# Nanobody variants against an RNA recognition motif protein

The target was an RNA recognition motif domain-containing protein from Puia, possibly a single domain of it. The site spanned two helical segments and the neighbouring strand and loops.

Target sequence: MQIRIGNLNVMTTQKQLAELFFPFGKVTSSKIESSDPKGRSRRIGFIEMNNLCGKEAIRKLHLLLFMNSYIEVDEVFS

Starting nanobody (VHH): QVQLVESGGGSVQAGGSLRLSCAASGYTSSTWWYAWFRQAPGKGDERVAVIVQMLGFTNYADSVKGRFTISQDNAKNTVYLQMNSLKPEDTALYYCASGNLASLEGGGLNWGQGTQVTVSS

Predicted complex (target, then binder):
């Protein structure tokens, strides 16, 4: 499944995002959206992982305080 | 930086029990997760168990569910793996690992040197 993480701290990296999800299962992709050629964060990330592991991660991480920001964790459909 | 030192390994007959300990020292306040991994001869690493104390979350490999229990004692800075109903296929080098969310300044993964577990039939 693909998971969207919103309201990330602007300093959150792909590695940190992957680390956050690591306990729930194998992370096959971790990406942070960039706003310009300099690669500044749009405060949105995407994680790919197994459906069962991903649903548990969403349940545990939604609205977690992560790097001083309450993150929004949702499944991406279609 | 976190230092991890495993202990409690040894030889045991099938059906027996062992408890592994992972003593954590150094800067442990930012640790997000602890895990136990094992490496059997000729096989890759397998994540056996993981704990995220902040979330009250644990998870196990299917091969050990119902037999192994991970726990964390923050007063002692120690993570345990209680291994019951051991089988010969549980024979491996067991090591603990940790990850933290403050890895902006360096690598987030820390590894111990491991402790050998041998289960004879």
């Amino acid at each position: 499944m693909q998971i969207r993480i919103g309201n990330l701290n602007v300093m959150t990296t792909q590695k940190q995002l992957a680390e956050l999800f690591f306990p729930f299962g194998k992370v096959t992709s971790s990406k942070i959206e960039s706003s310009d050629p300099k690669g500044r964060s749009r405060r949105i990330g995407f994680i790919e992982m197994n459906n069962l592991c991903g649903k548990e991660a969403i349940r545990k991480l939604h609205l977690l305080l992560f790097m001083n920001s309450y993150i929004e964790v949702d499944e991406v459909f279609s | 930086q976190v230092q991890l030192v495993e202990s409690g390994g040894g030889s045991v007959q099938a059906g027996g029990s062992l408890r592994l300990s992972c003593a954590a020292s150094g800067y442990t306040s930012s640790t997000w997760w602890y895990a136990w991994f094992r490496q059997a001869p000729g096989k890759g690493d397998e994540r056996v168990a993981v704990i995220v104390q902040m979330l009250g979350f644990t998870n196990y490999a299917d091969s050990v569910k119902g037999r192994f229990t991970i726990s964390q004692d923050n007063a002692k800075n120690t993570v345990y793996l209680q291994m019951n109903s051991l089988k010969p296929e549980d024979t491996a080098l067991y090591y603990c690992a940790s990850g933290n969310l403050a890895s902006l300044e360096g690598g987030g993964l820390n590894w111990g040197q491991g402790t050998q577990v041998t289960v004879s039939s």

All structures and outcomes were computed from models of the interface, and none was measured. Numbering is sequential along each chain rather than by an antibody scheme. Each variant was built on, and compared with, the best design so far, called the template. All changes were in the binder.

## The CDR2 and CDR3 contacts

The first variant was V52I/M54L/L101I/L104P. Val52 in CDR2 had rested on target Pro23, while Met54 had no stable contact. In CDR3, Leu101 had hydrogen-bonded through its backbone to target Gln16 and lain against Glu19, Leu20 and Phe66, and Leu104 had grazed target Met11, Thr13, Gln16 and Met67. Once these changes were made, the predicted interaction was strengthened, and the variant became the template.

Ile52 reached target Phe24 as well as Pro23, Leu54 brushed Leu64, Ile101 kept only Phe66, and Pro104 grazed Gln16. Binder Trp32, Leu55 and Ala102 gained target Leu64, Lys60 and Met67, respectively. Broader nonpolar contact may have outweighed the lost hydrogen bonds, including one from binder Trp33 to target Glu19.

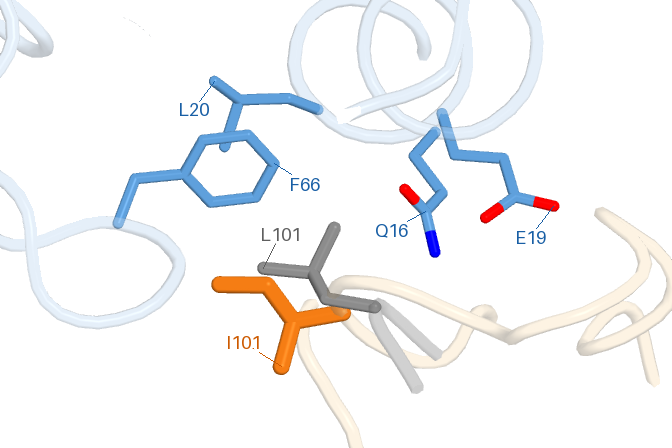
L101I beside target Gln16, Glu19, Leu20 and Phe66, with the old side chain gray, the new one orange and target residues blue. Here and below, any dashes link polar atoms that lie close in one sampled model; the text goes by what most predictions agree on, which may be fewer bonds.

In L55F/I101M/S103R/G108M, Leu55 had contacted target Lys60 and Ile101 target Phe66. The Ser103 backbone had bonded to target Gln16 and Glu19, and Gly108 had grazed Glu19. These changes greatly weakened predicted binding. Phe55 and Met101 kept the same partners, but Arg103 lacked serine's bonds, and binder Trp32 lost its bond to the target Leu20 backbone. New contacts with target Phe22 and Gly25 apparently did not compensate.

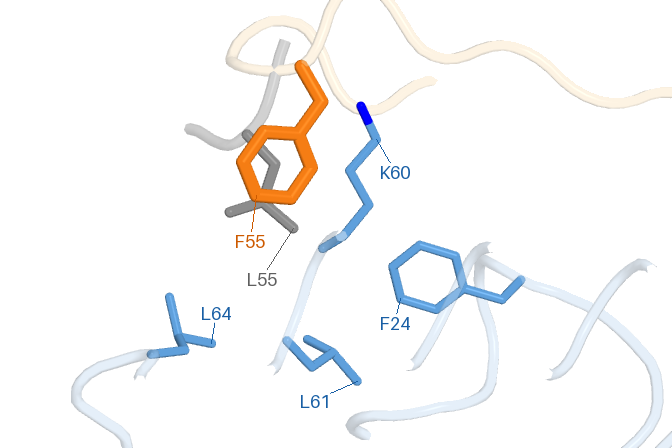
L55F with target Phe24, Lys60, Leu61 and Leu64.

## Around target Phe22, Pro23 and Phe24

W33M/V50W/P104S/G106R replaced Trp33, which lay against target Phe22 and Pro23, and Val50, which met Pro23. Pro104 had lightly touched target Gln16, and Gly106 target Lys15 and Glu19. After these changes, the binder was predicted to hold on far more loosely than the template. It could not be placed reliably, so its contacts were unknown. Removing one large ring and adding another nearby may have spoiled the fit around target Pro23.

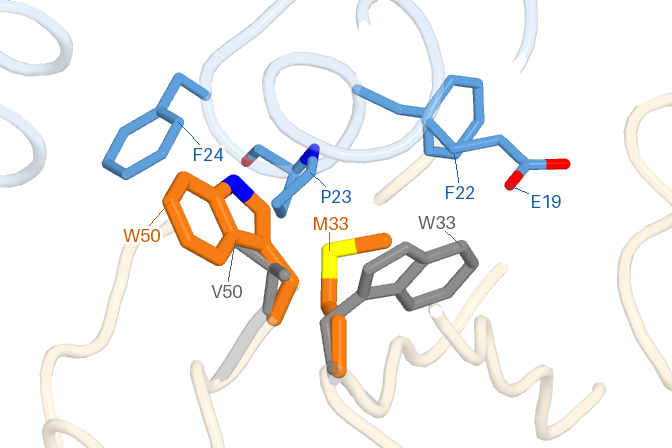
W33M/V50W laid onto the template's pose, with target Glu19, Phe22, Pro23 and Phe24.

In F57Y/S103R/E105T, Phe57 had covered target Phe24, Glu56 and Lys60, Ser103 had bonded to target Gln16 and Glu19, and Glu105 had skimmed target Lys15. The variant was expected to show weaker binding than the template. Tyr57 kept the same partners, Arg103 only grazed Gln16, and Thr105 had no lasting contact. The serine's bonds went unreplaced, a possible cause, although a cost from the tyrosine hydroxyl could not be excluded.

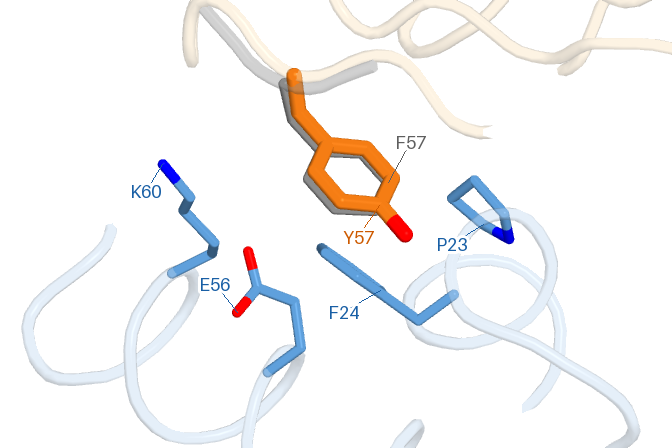
F57Y with target Pro23, Phe24, Glu56 and Lys60.

## Target Lys60 and the CDR3 edge

W33L/V50Y/L55Y/A102L altered Trp33 and Val50 at the target's Phe22–Pro23 patch, Leu55 at target Lys60, and Ala102, which bonded through its backbone to target Gln16 and contacted Met67. With this set in place, the modelled binder bound far more loosely. No dependable pose emerged. Shrinking residue 33 while enlarging residue 50 again accompanied a large loss, though the bulkier residues at 55 and 102 could also have contributed.

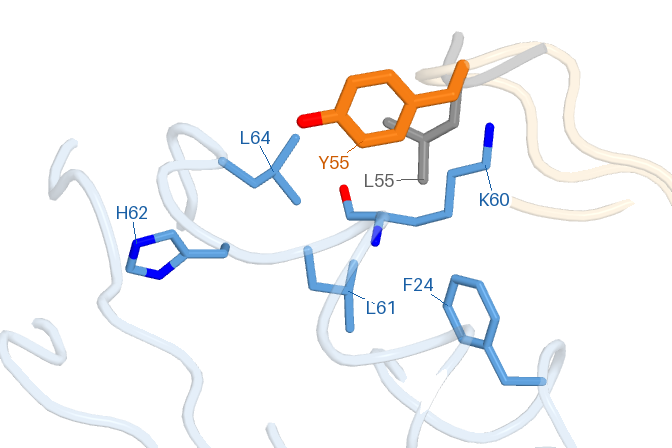
L55Y laid onto the template's pose, with target Phe24, Lys60, Leu61, His62 and Leu64.

L55E/I101R/A102V/P104V replaced binder residues that touched target Lys60, Phe66, Gln16 and Met67, and, lightly, Gln16, respectively. Taken together, the changes appeared to disfavor predicted binding strongly. The binder's placement was uncertain. A glutamate might in principle pair with Lys60, but putting charges at two hydrophobic contacts may have cost more than any such pairing returned.

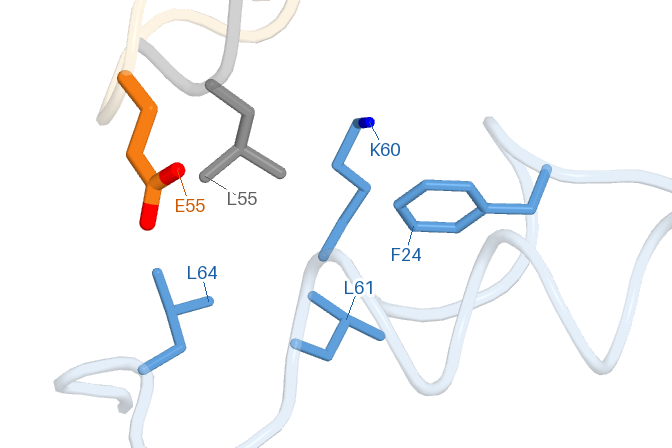
L55E with target Phe24, Lys60, Leu61 and Leu64.

## CDR1 and CDR2 along the helices

In W32Y/S103R/P104L/E105S, Trp32 had bonded to the target Leu20 backbone and lain against Leu20, Pro23, Leu61 and Leu64. Ser103 had bonded to target Gln16 and Glu19, while Pro104 and Glu105 had brushed Gln16 and Lys15. Once these changes were made, the predicted interaction was severely undermined. Tyr32 kept the bond but lost Leu61 and Leu64, plausibly because its ring was smaller. Arg103 merely grazed Glu19, residues 104 and 105 disengaged, and binder Ala102 lost target Met67.

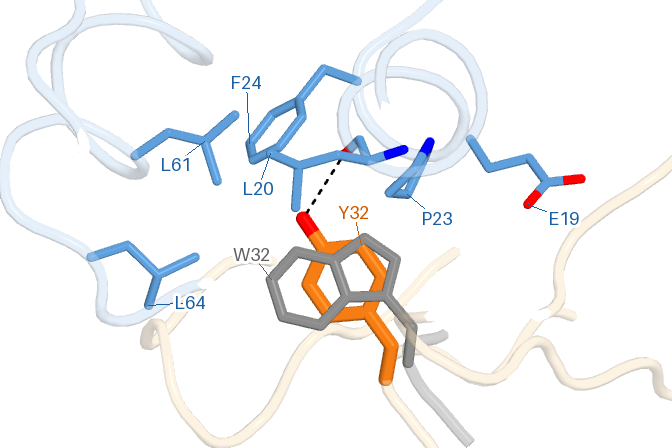
W32Y with target Glu19, Leu20, Pro23, Phe24, Leu61 and Leu64.

I52V/F57I/A102S changed Ile52, on target Pro23 and Phe24, Phe57, on Phe24, Glu56 and Lys60, and Ala102, on Gln16 and Met67. The set sharply weakened modelled binding. Val52 lost Phe24, Ile57 lost Glu56, Ser102 only brushed Gln16, and binder Leu55 left Lys60. Binder Trp33 and Asn59 gained hydrogen bonds to target Glu19 and Pro23, but these seemingly could not offset the thinner packing.

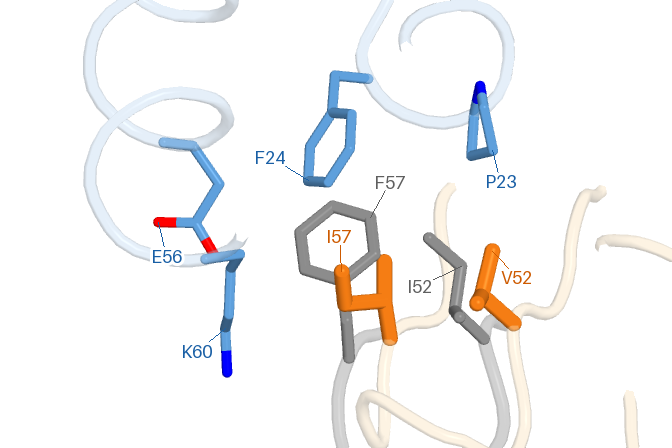
F57I/I52V with target Pro23, Phe24, Glu56 and Lys60.

I52L/L55P/F57V altered the CDR2 residues that together covered target Pro23, Phe24, Glu56 and Lys60. After these changes, the predicted hold was much looser than the template's. The model gave no trustworthy arrangement. Valine offered less surface than phenylalanine, and proline may have distorted the loop.

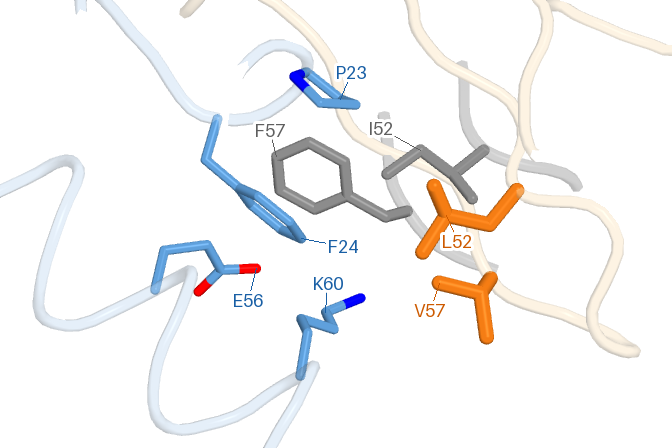
F57V/I52L with target Pro23, Phe24, Glu56 and Lys60.

## CDR3 and the neighbouring CDR2 contacts

In S103R/E105T/L109P, Ser103 had bonded to target Gln16 and Glu19, Glu105 had skimmed target Lys15, and Leu109 had no regular partner. The variant was expected to show stronger binding than the template, and replaced it.

Pro109 and framework Phe37 now met target Phe22, and binder Arg47 gained target Gly25. Binder Ala102 formed a backbone-to-backbone hydrogen bond with target Met67, while Pro104 bonded to Gln16 and lay against Gln16, Glu19 and Phe66. Arg103 and Thr105 made only glancing contacts, and binder Trp32 left target Leu20 and Pro23. Since S103R/E105T had fared worse alongside F57Y, Pro109 may have helped reseat CDR3, but it was never tested alone.

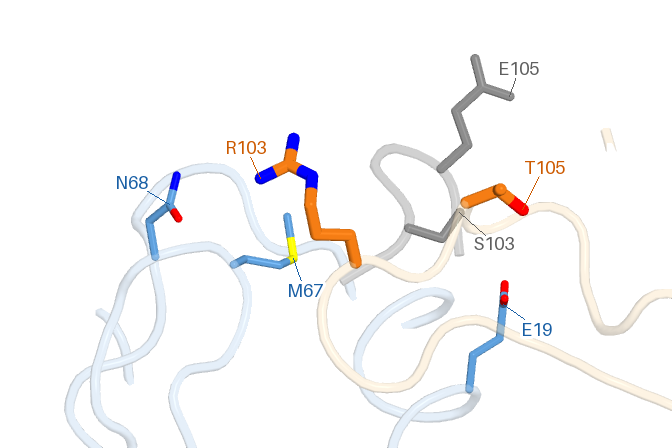
S103R/E105T with target Glu19, Met67 and Asn68, the earlier binder laid onto the new pose.

In L55Q/G56R/A102V, Leu55 had rested on target Lys60 and bonded to it through its backbone, Gly56 had grazed Lys60, and Ala102 had bonded to target Met67. With these substitutions, the binder was predicted to bind far more loosely. Its position could not be established. Arginine near Lys60 may have been repelled, and a branched valine may have hindered the close backbone approach to Met67.

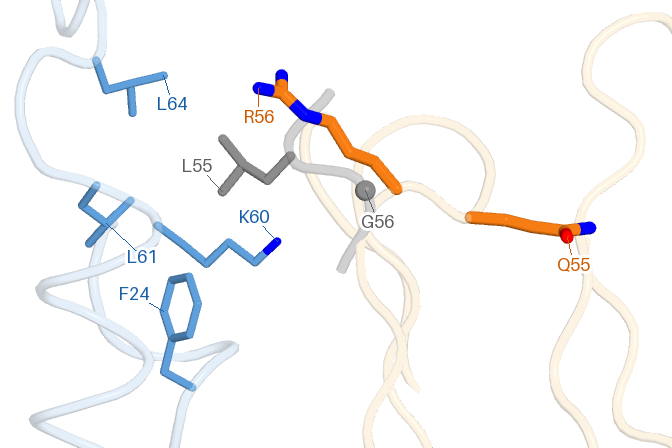
L55Q/G56R laid onto the template's pose, with target Phe24, Lys60, Leu61 and Leu64.

In V50M/R103K/P104K/T105A, Val50 had met target Pro23, and Pro104 target Gln16, Glu19 and Phe66. Arg103 had brushed target Met67 and Asn68, and Thr105 target Gln16 and Glu19. Collectively, the changes appeared strongly unfavorable to computed binding. The pose shifted: Met50 added target Phe22 and binder Trp32 returned to target Leu20 and Pro23, but Lys104 disengaged. Binder Phe37 lost target Phe22, as did the hydrogen bond from binder Arg47. Losing the rigid proline may have unseated CDR3.

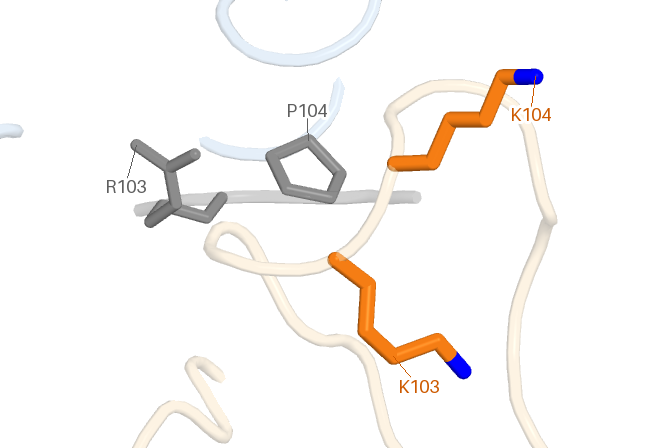
P104K/R103K, with the earlier binder laid onto the new pose and no target residue near enough to draw.

In F57Y/I101L/G108T/P109Y, Phe57 had covered target Phe24, Glu56 and Lys60. Ile101 had contacted target Leu20, the Gly108 backbone had bonded to target Glu19, and Pro109 had met target Phe22. Once these changes were made, the modelled interaction was badly undermined. Tyr57 lost Lys60, Leu101 moved to Phe66, and Thr108 disengaged. Tyr109 still met Phe22, yet binder residues 102 and 104 lost their backbone bonds, suggesting that loop shape mattered beyond that contact.

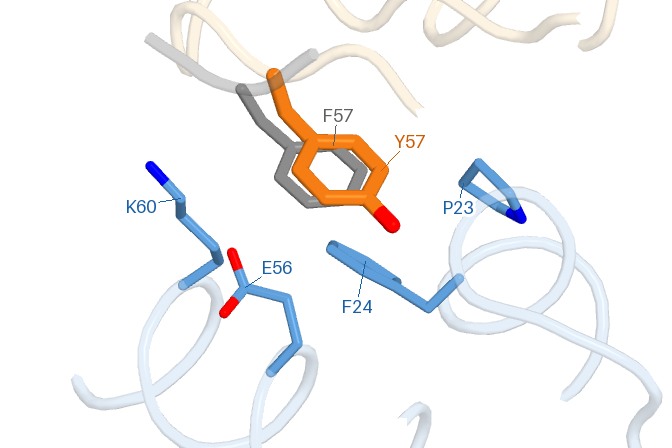
F57Y with target Pro23, Phe24, Glu56 and Lys60.

R103S/P104L/T105E restored the starting residues at Pro104, which engaged target Gln16, Glu19 and Phe66, and at its lightly touching neighbours. This reversion greatly weakened predicted binding. Ser103 only grazed Gln16, Leu104 and Glu105 had no stable partners, and binder Ala102 and Gly106 lost their bonds to target Met67 and Glu19. Pro109 was retained, so it apparently could not hold the loop in place by itself.

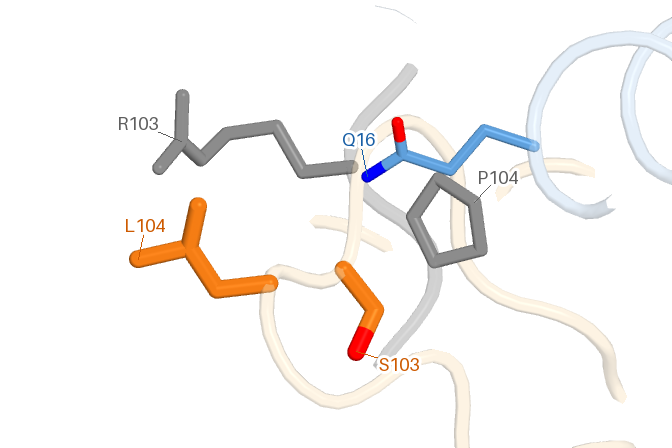
P104L/R103S with target Gln16, the earlier binder laid onto the new pose.

In I52L/L54M/L55H, Ile52 had contacted target Pro23 and Phe24, Leu54 had brushed target Leu64, and Leu55 had rested on and bonded to target Lys60. After these changes, the binder was predicted to hold on much more loosely. Leu52 kept both partners, but Met54 disengaged and His55 only skimmed Lys60 and Leu64. Binder Ala102 also lost its bond to target Met67, suggesting that CDR2 fit influenced how CDR3 sat.

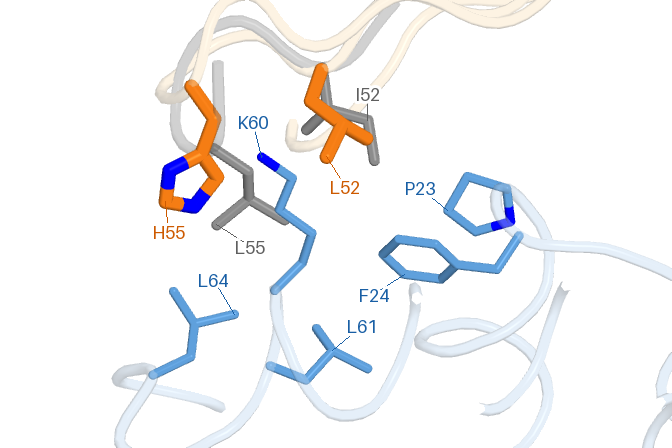
I52L/L55H with target Pro23, Phe24, Lys60, Leu61 and Leu64.

F57L/I101H/P109G replaced Phe57, on target Phe24, Glu56 and Lys60, Ile101, on target Leu20, and Pro109, on target Phe22. The variant was expected to show far weaker binding than the template. Leu57 kept only Phe24, and binder Leu55 lost its bond to Lys60. His101 took over the backbone bond to target Met67 from Ala102, and Gly109 bonded to target Glu19. These bonds probably did not repay the lost hydrophobic contact.

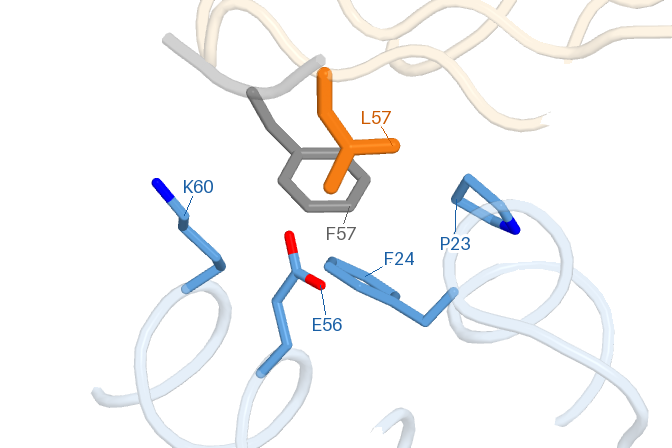
F57L with target Pro23, Phe24, Glu56 and Lys60.

## The resulting interface

The best design carried V52I/M54L/L101I/S103R/L104P/E105T/L109P. Its modelled interface was confident, and its predicted binding was far better than that of the starting nanobody.

Final sequence: QVQLVESGGGSVQAGGSLRLSCAASGYTSSTWWYAWFRQAPGKGDERVAVIIQLLGFTNYADSVKGRFTISQDNAKNTVYLQMNSLKPEDTALYYCASGNIARPTGGGPNWGQGTQVTVSS

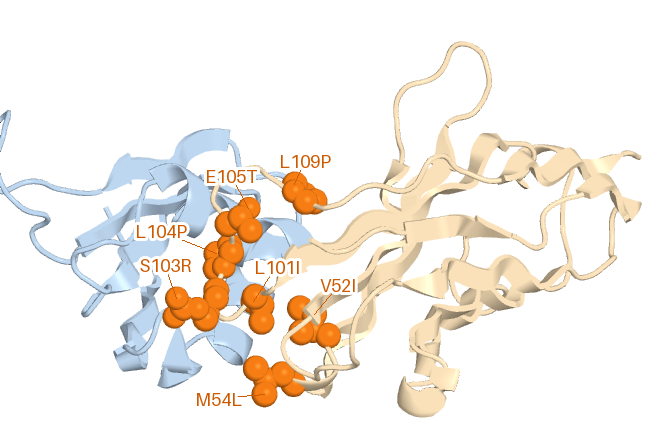
The final complex, with the target pale blue, the binder pale orange and side chains differing from the start as orange spheres.

The predictions favored hydrophobic coverage of target Phe22, Pro23 and Phe24 by binder Trp33, Phe37, Val50, Ile52, Phe57, Pro109 and Trp111, with Arg47 bonding to the target Phe22 backbone. Near target Lys60, they favored aliphatic Leu55 and aromatic Phe57. In CDR3, they favored Ile101 against target Leu20, a small Ala102 bonding to Met67, and Pro104 against Gln16, Glu19 and Phe66. Binder Gly106, Gly107 and Gly108 offered backbone hydrogen bonds to target Glu19.

Changes were always grouped, so individual preferences remained inferences. The predictions argued against shrinking binder residue 33 while enlarging 50, replacing Leu55 or Phe57, putting polar or charged side chains at 101, enlarging 102, and removing either CDR3 proline. They also did not favor restoring binder Trp32's bond to target Leu20 at the expense of the CDR3 contacts.